# Changing a minibinder against a YdhG-like protein

The target is a bacterial YdhG-like domain-containing protein.

Target sequence: MAAGANGDTESVANKTQPTGADVEEFLGTLTDDVTRADCGHLIDLMRAATGEPAAMWGPSIIGFGNRTYRYASGHHGNTALIGFAPRSTALVLYLSLDLDDHRDALQRLGKHRTGKGCLYIKRLADVDESELRALIESSVRAARALSADS

Starting binder sequence: SPFDDLTPEEKELDRQADRIIAKLIAKGFITNQMWLRQLVEDKPSEAEVTKELKAAGLTDEEVKIVLKFFKMQ

Predicted structure:
Amino acid sequence: MAAGANGDTESVANKTQPTGADVEEFLGTLTDDVTRADCGHLIDLMRAATGEPAAMWGPSIIGFGNRTYRYASGHHGNTALIGFAPRSTALVLYLSLDLDDHRDALQRLGKHRTGKGCLYIKRLADVDESELRALIESSVRAARALSADS
Amino acid sequence: SPFDDLTPEEKELDRQADRIIAKLIAKGFITNQMWLRQLVEDKPSEAEVTKELKAAGLTDEEVKIVLKFFKMQ
């Protein structure tokens, strides 16, 4: 397996390096107990859906899995399969779904707002966990299908 | 809903950002907004972010919209 060896780690590959230790440190910076608990629950759901550990992808994104991206410039980068970020007004879930295809699930979900490629939830107590888990699982399947086509 | 207090300017920015993200998804560059947030947060300068977004086919105005959207977040 000659192509997968990354033993020649360059010093410039450190800006978005995933690590589980950084996640617990990041959670410790959250001052709101409900937000921190909700982040913990999202980690459980996304870890279960991906089979991957949580890692920090930048300063605020908690991500799961890894897929290679080719920038339009020709450089390669990495991104997670799924993830989320706590923000001041909402949890932002980064889903790989066309949410227009999931209108019935969204109607059953509870309080939320949608954007292209993301779902905003203020508190997990506002939503149905079964519906949220199903959306997360659908997103992981969609993201993996795109990786297989690469 | 708990998210209905956006200003008209914020609503327009959301609509503009959604259009750009849909374009990038249709081209196969991304599956969600996470790549864009990574790009904006991880590059050392706006010049480098601009370079990548223009290489993806965005206009100067679309690049400004993306930067504004993620900075205002």
């Amino acid at each position: 397996m000659a192509a997968g060896a990354n033993g020649d780690t360059e010093s410039v590959a450190n800006k978005t390096q995933p690590t589980g230790a950084d996640v617990e440190e990041f959670l410790g910076t959250l001052t709101d107990d409900v937000t921190r608990a909700d982040c913990g629950h999202l980690i459980d759901l996304m870890r279960a859906a991906t089979g991957e550990p949580a890692a920090m992808w930048g300063p605020s994104i908690i991500g799961f899995g890894n897929r290679t991206y080719r920038y339009a410039s020709g450089h390669h980068g990495n991104t997670a399969l799924i993830g989320f970020a706590p923000r001041s007004t909402a949890l932002v879930l980064y889903l790989s779904l066309d949410l227009d295809d999931h209108r019935d699930a969204l109607q059953r979900l509870g309080k939320h707002r949608t954007g292209k490629g993301c779902l905003y939830i203020k508190r997990l107590a506002d939503v149905d966990e079964s519906e949220l888990r199903a959306l997360i699982e659908s997103s992981v399947r969609a993201a993996r299908a795109l990786s297989a086509d690469s | 809903s708990p998210f209905d207090d956006l200003t008209p300017e914020e609503k327009e920015l959301d609509r503009q950002a959604d259009r750009i993200i849909a374009k990038l998804i249709a081209k196969g560059f991304i599956t969600n907004q996470m790549w864009l947030r990574q790009l904006v947060e991880d590059k050392p300068s706006e010049a480098e972010v601009t370079k990548e977004l223009k290489a993806a086919g965005l206009t100067d105005e679309e690049v400004k919209i993306v930067l504004k959207f993620f900075k205002m977040q």

All structures and outcomes here are computed rather than measured, with each effect judged by comparing predicted interfaces.

## Round 1: R37D

Binder R37, in helix 2, rests against target I61 and hydrogen-bonds to target Y94, close to the target's positive R87. Would R37D be a predicted gain or loss for binding?

Result: A loss, so the starting design remains the baseline, the best so far. The variant cannot be placed reliably. Aspartate may be too short to replace arginine's contacts.

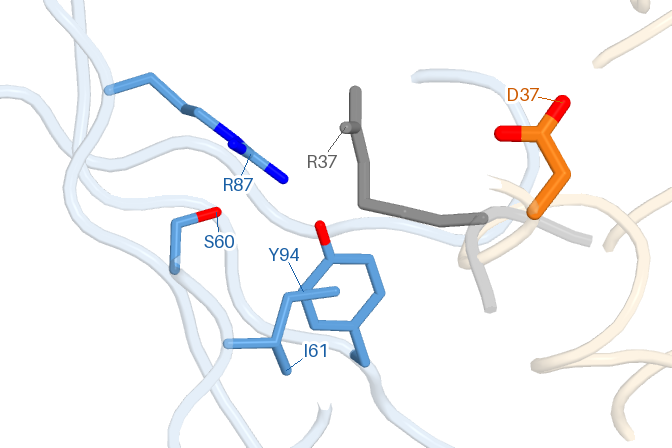
R37D, with the old side chain gray, the new one orange, and target S60, I61, R87 and Y94 blue. Each close-up shows one of several predicted models, with close polar atoms joined by dashes; a bond that most other predictions lack is treated as absent in the text.

## Round 2: N32Y

The binder's loop residue N32 nestles against target Y94, L95 and G117 and hydrogen-bonds to S96. What's N32Y likely to do to predicted binding?

Result: Likely diminish it. No dependable arrangement emerges, perhaps because a ring cannot fit where the small amide sits.

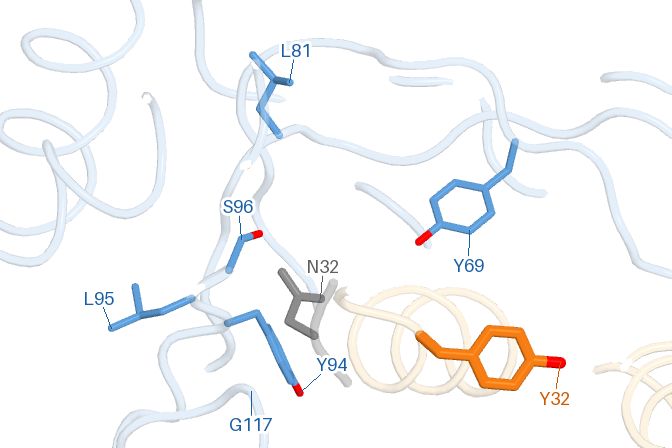
N32Y, overlaid on the baseline pose, with target Y94, L95, S96 and G117.

## Round 3: P44I

P44 lies in a binder loop without lasting target contact. How's modelled binding affected by P44I?

Result: It isn't, really, and proline stays. Isoleucine finds no stable partner either.

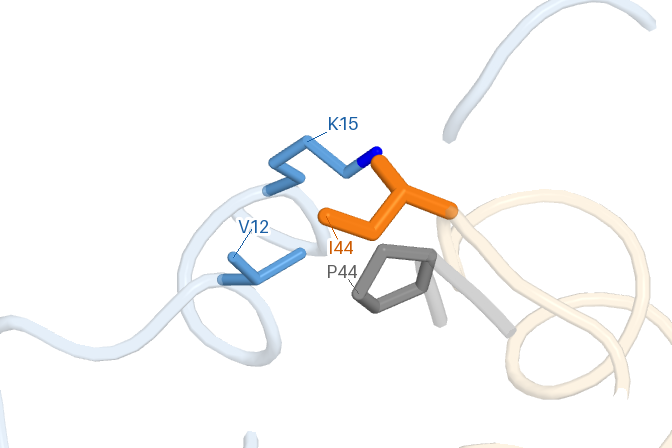
P44I with target V12 and K15.

## Round 4: Q38Y

Binder Q38, in helix 2, hydrogen-bonds to target T79 and the backbone of N78. Would Q38Y be a gain or a loss for predicted binding?

Result: A large loss. The binder's placement becomes uncertain. Bulky tyrosine probably cannot reproduce the amide's hydrogen bonds.

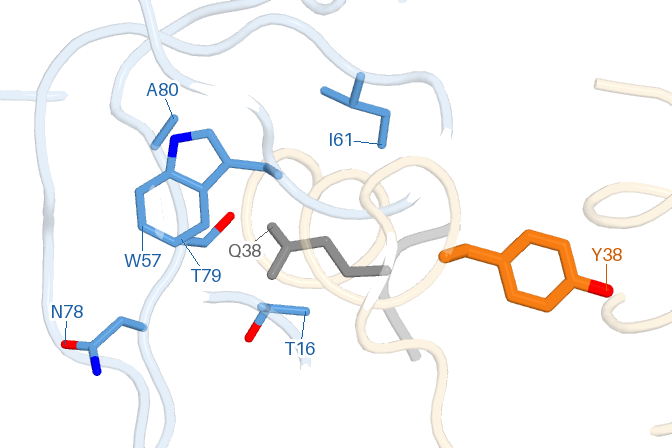
Q38Y, overlaid on the baseline pose, with target W57, N78 and T79.

## Round 5: D18N

Binder D18, in helix 1, lies against target K116 and hydrogen-bonds to its backbone. What's D18N expected to do to binding?

Result: Likely enhance it, and D18N joins the baseline. Asparagine keeps those contacts, while binder P2 meets target T89 and binder R37 loses its bond to target Y94. The site may prefer a neutral group, despite the neighboring lysine.

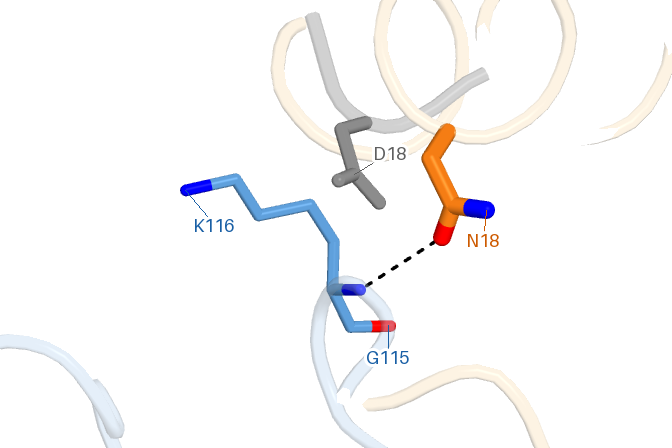
D18N with target G115 and K116.

## Round 6: K11R

Binder K11, in helix 1, has no regular target partner. How's predicted binding affected by K11R?

Result: Hardly at all, so lysine stays. Arginine keeps the charge and is equally unengaged. Binder P2 leaves target T89, suggesting that contact matters little.

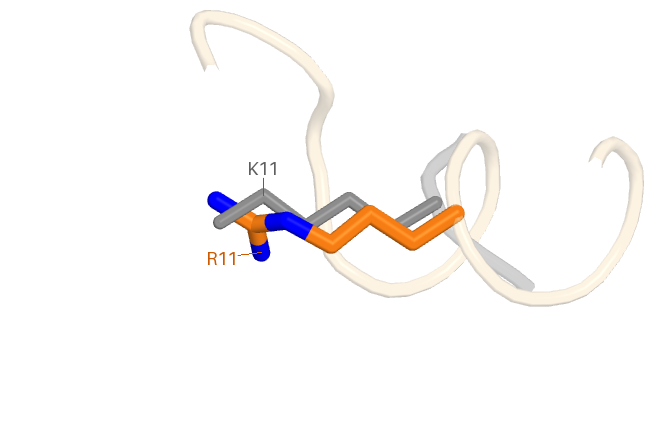
K11R, with no target residue near enough to draw.

## Round 7: D42G

Binder D42, in helix 2, only grazes target T16, G58 and P59. Would D42G be a modelled gain or loss for binding?

Result: A gain, and it is carried forward. Glycine makes no lasting contact. Binder D5 gains a salt bridge to target K122, while binder P2 and F3 leave target T89 and A90, respectively. Removing a charge or loosening the helix may help the binder settle.

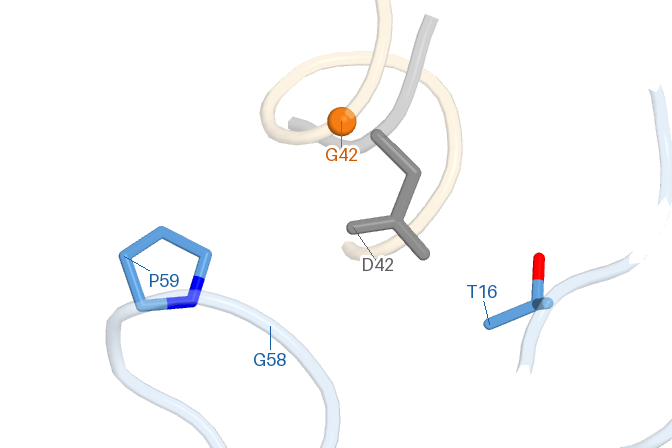
D42G with target T16, G58 and P59.

## Round 8: E52Y

In this baseline, binder E52 in helix 3 has no consistent target contact. What's E52Y likely to do to computed binding?

Result: Likely diminish it. Tyrosine meets target V12 and the binder shifts. Binder T31 trades target S96 and L146 for Y69 and Y71, and binder N32 leaves target Y94. The new contacts apparently fail to repay that disruption.

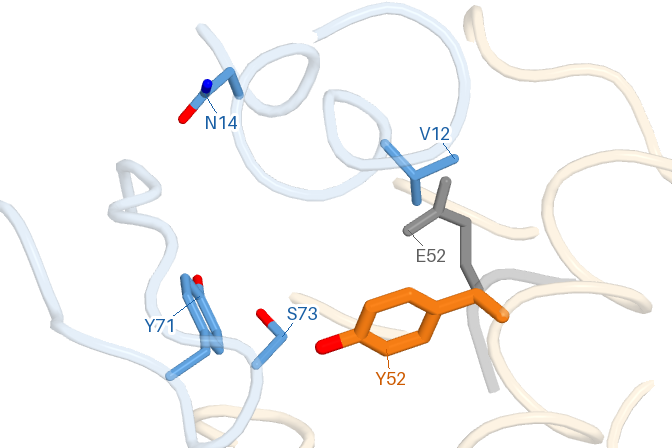
E52Y with target V12, N14, Y71 and S73.

## Round 9: A56L

Binder A56, in helix 3, just brushes target A72. How's predicted binding affected by A56L?

Result: Very negatively. Leucine only skims target S73 and H75, while binder M34 reaches target I82 and binder R37 regains its bond to target Y94. These contacts do not explain the drop.

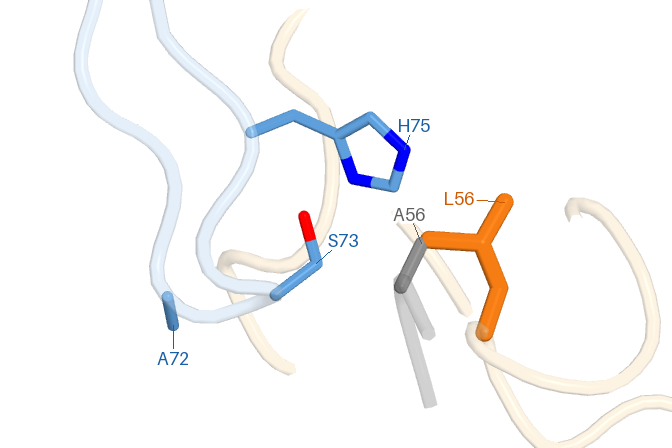
A56L with target A72, S73 and H75.

## Round 10: F3Y

F3, in the binder's opening loop, sits among target H112, R113, Y120, I121 and K122. Would F3Y be a predicted gain or loss for binding?

Result: A loss. Tyrosine hydrogen-bonds to target D126 and the K122 backbone and touches K111, but gives up R113 and Y120. Satisfying the hydroxyl may pull the ring from a better seat.

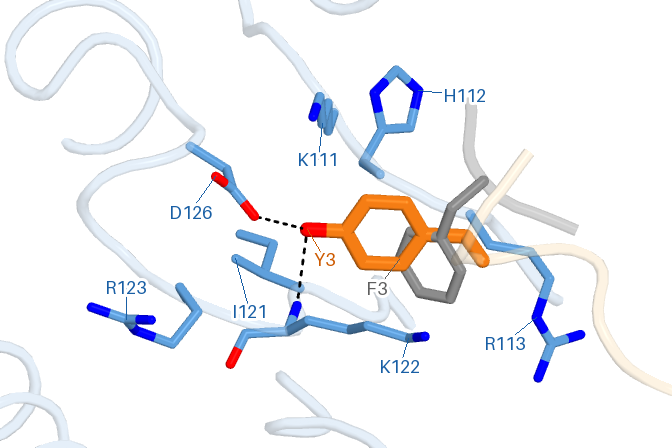
F3Y with target H112, R113, K122 and D126.

## Round 11: R37I

Binder R37 now leans on target I61, still near target R87. What's R37I expected to do to binding?

Result: Likely diminish it sharply. Isoleucine touches target I61 and Y94, so hydrophobic contact alone seems insufficient. Arginine's reach or charge may matter.

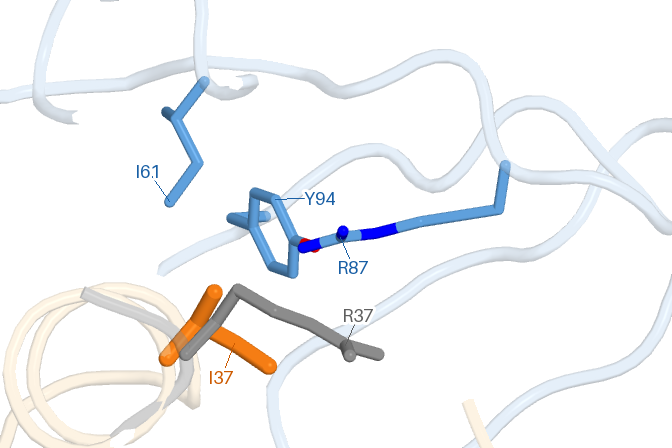
R37I with target I61, R87 and Y94.

## Round 12: N18E

Binder N18 touches target G115 and K116, hydrogen-bonding to the latter's backbone. How's modelled binding affected by N18E?

Result: Negatively, by a wide margin. Glutamate keeps those contacts, though binder F3 loses target H112. Both acids trail asparagine, which suggests negative charge is unwelcome here.

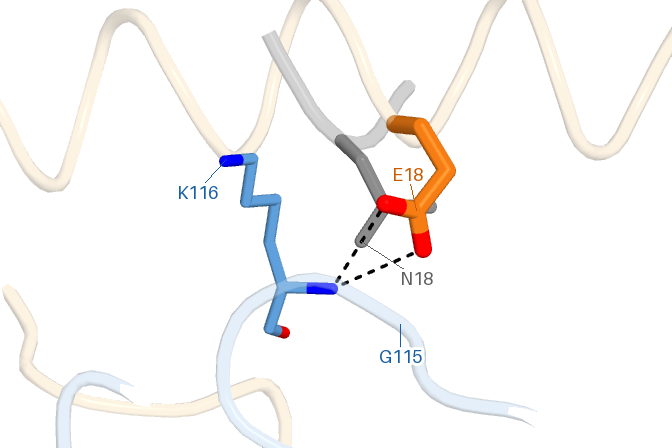
N18E with target G115 and K116.

## Round 13: R37E

Binder R37 still contacts target I61 beside the like-charged target R87. Would R37E be a gain or a loss for predicted binding?

Result: A large loss, even though glutamate forms a salt bridge with target R87 and a hydrogen bond with Y94. Other contacts appear too, but binder D5 loses its bridge to target K122, and binder Q33 its bond to the target K116 backbone. The local pairing may cost the wider fit.

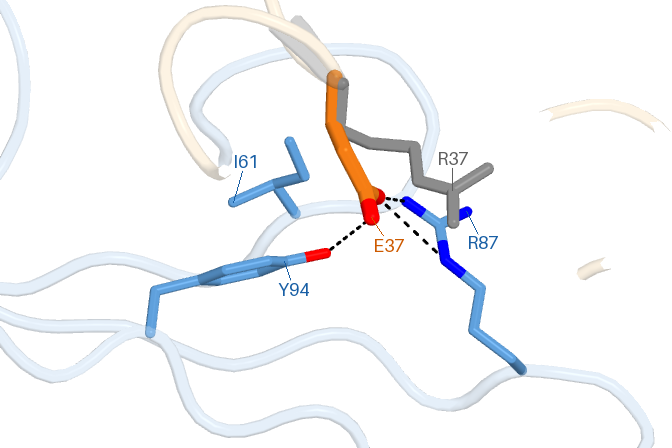
R37E with target I61, R87 and Y94.

## Round 14: N32F

Binder N32 remains tucked against target Y94, L95 and G117, hydrogen-bonded to S96. What's N32F likely to do to modelled binding?

Result: Likely diminish it greatly. As with tyrosine, no trustworthy placement emerges. The ring probably crowds the site, and it cannot supply the hydrogen bond.

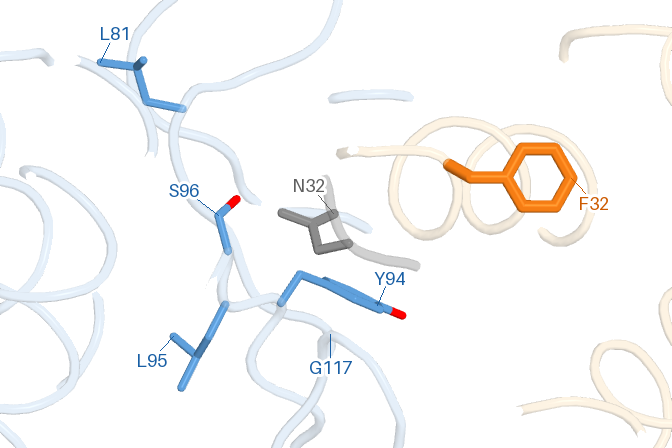
N32F, overlaid on the baseline pose, with target Y94, L95, S96 and G117.

## Round 15: S1R

S1, at the binder's tip, makes only glancing contact with target K111. How's computed binding affected by S1R?

Result: Negatively. The new residue forms backbone-to-backbone hydrogen bonds with target G110 and H112, and binder R37 bonds to target Y94 again. These added contacts leave the decline unexplained.

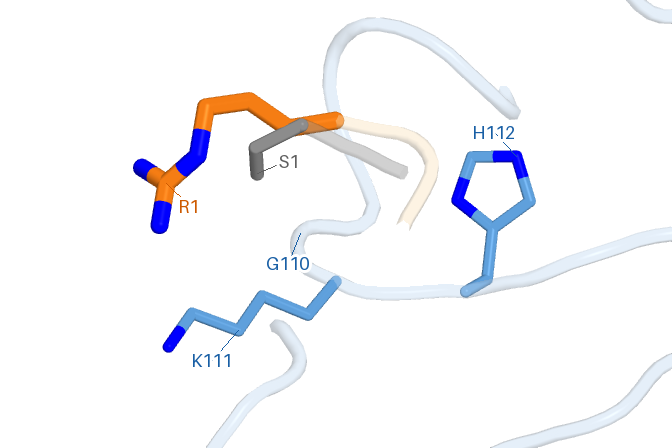
S1R with target G110, K111 and H112.

## Round 16: W35P

Binder W35, in helix 2, presses against target Y69 and Y71 and hydrogen-bonds to both. Would W35P be a predicted gain or loss for binding?

Result: A gain, and it enters the baseline. Proline sits against target Y69 and T79. Binder F29 now reaches target Y71, and binder T31 rests on target R67 and S96. Proline is often tolerated in a helix's first turn, and its compact ring may let the preceding loop draw closer.

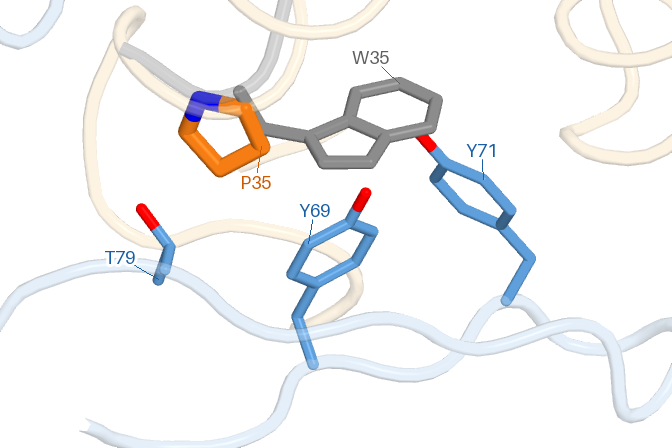
W35P with target Y69, Y71 and T79.

## The final design

The best design combines D18N+W35P+D42G and is predicted to bind far better than the start.

Final binder sequence: SPFDDLTPEEKELDRQANRIIAKLIAKGFITNQMPLRQLVEGKPSEAEVTKELKAAGLTDEEVKIVLKFFKMQ

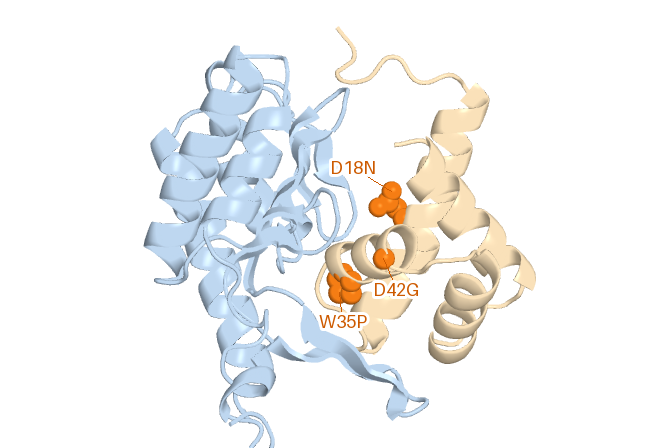
The final complex, with the target pale blue, the binder pale orange and side chains that differ from the start as orange spheres.

## What does this target want from a binder?

The predictions favor an interface centered on binder residues 31 to 38. Binder T31 and N32 hydrogen-bond to target S96, binder Q33 to the target K116 backbone, and binder Q38 to target N78 and T79. Hydrophobic binder M34 lies among target W57, I61, A80 and Y94. Farther out, binder F3 sits by target Y120, and binder D14 and E41 form salt bridges with target R113 and R87, respectively. The roles of binder D14, T31, Q33, M34 and E41 rest on modelled contacts alone.

Among the binder side chains tried, the predictions favor phenylalanine at 3, neutral amides at 18, 32 and 38, proline at 35, arginine at 37, glycine at 42 and small alanine at 56. They disfavor aromatic rings at 32, 38 and 52, acids at 18 and 37, isoleucine at 37, leucine at 56, arginine at 1 and an added hydroxyl at 3, even where such a change brings a new hydrogen bond or salt bridge.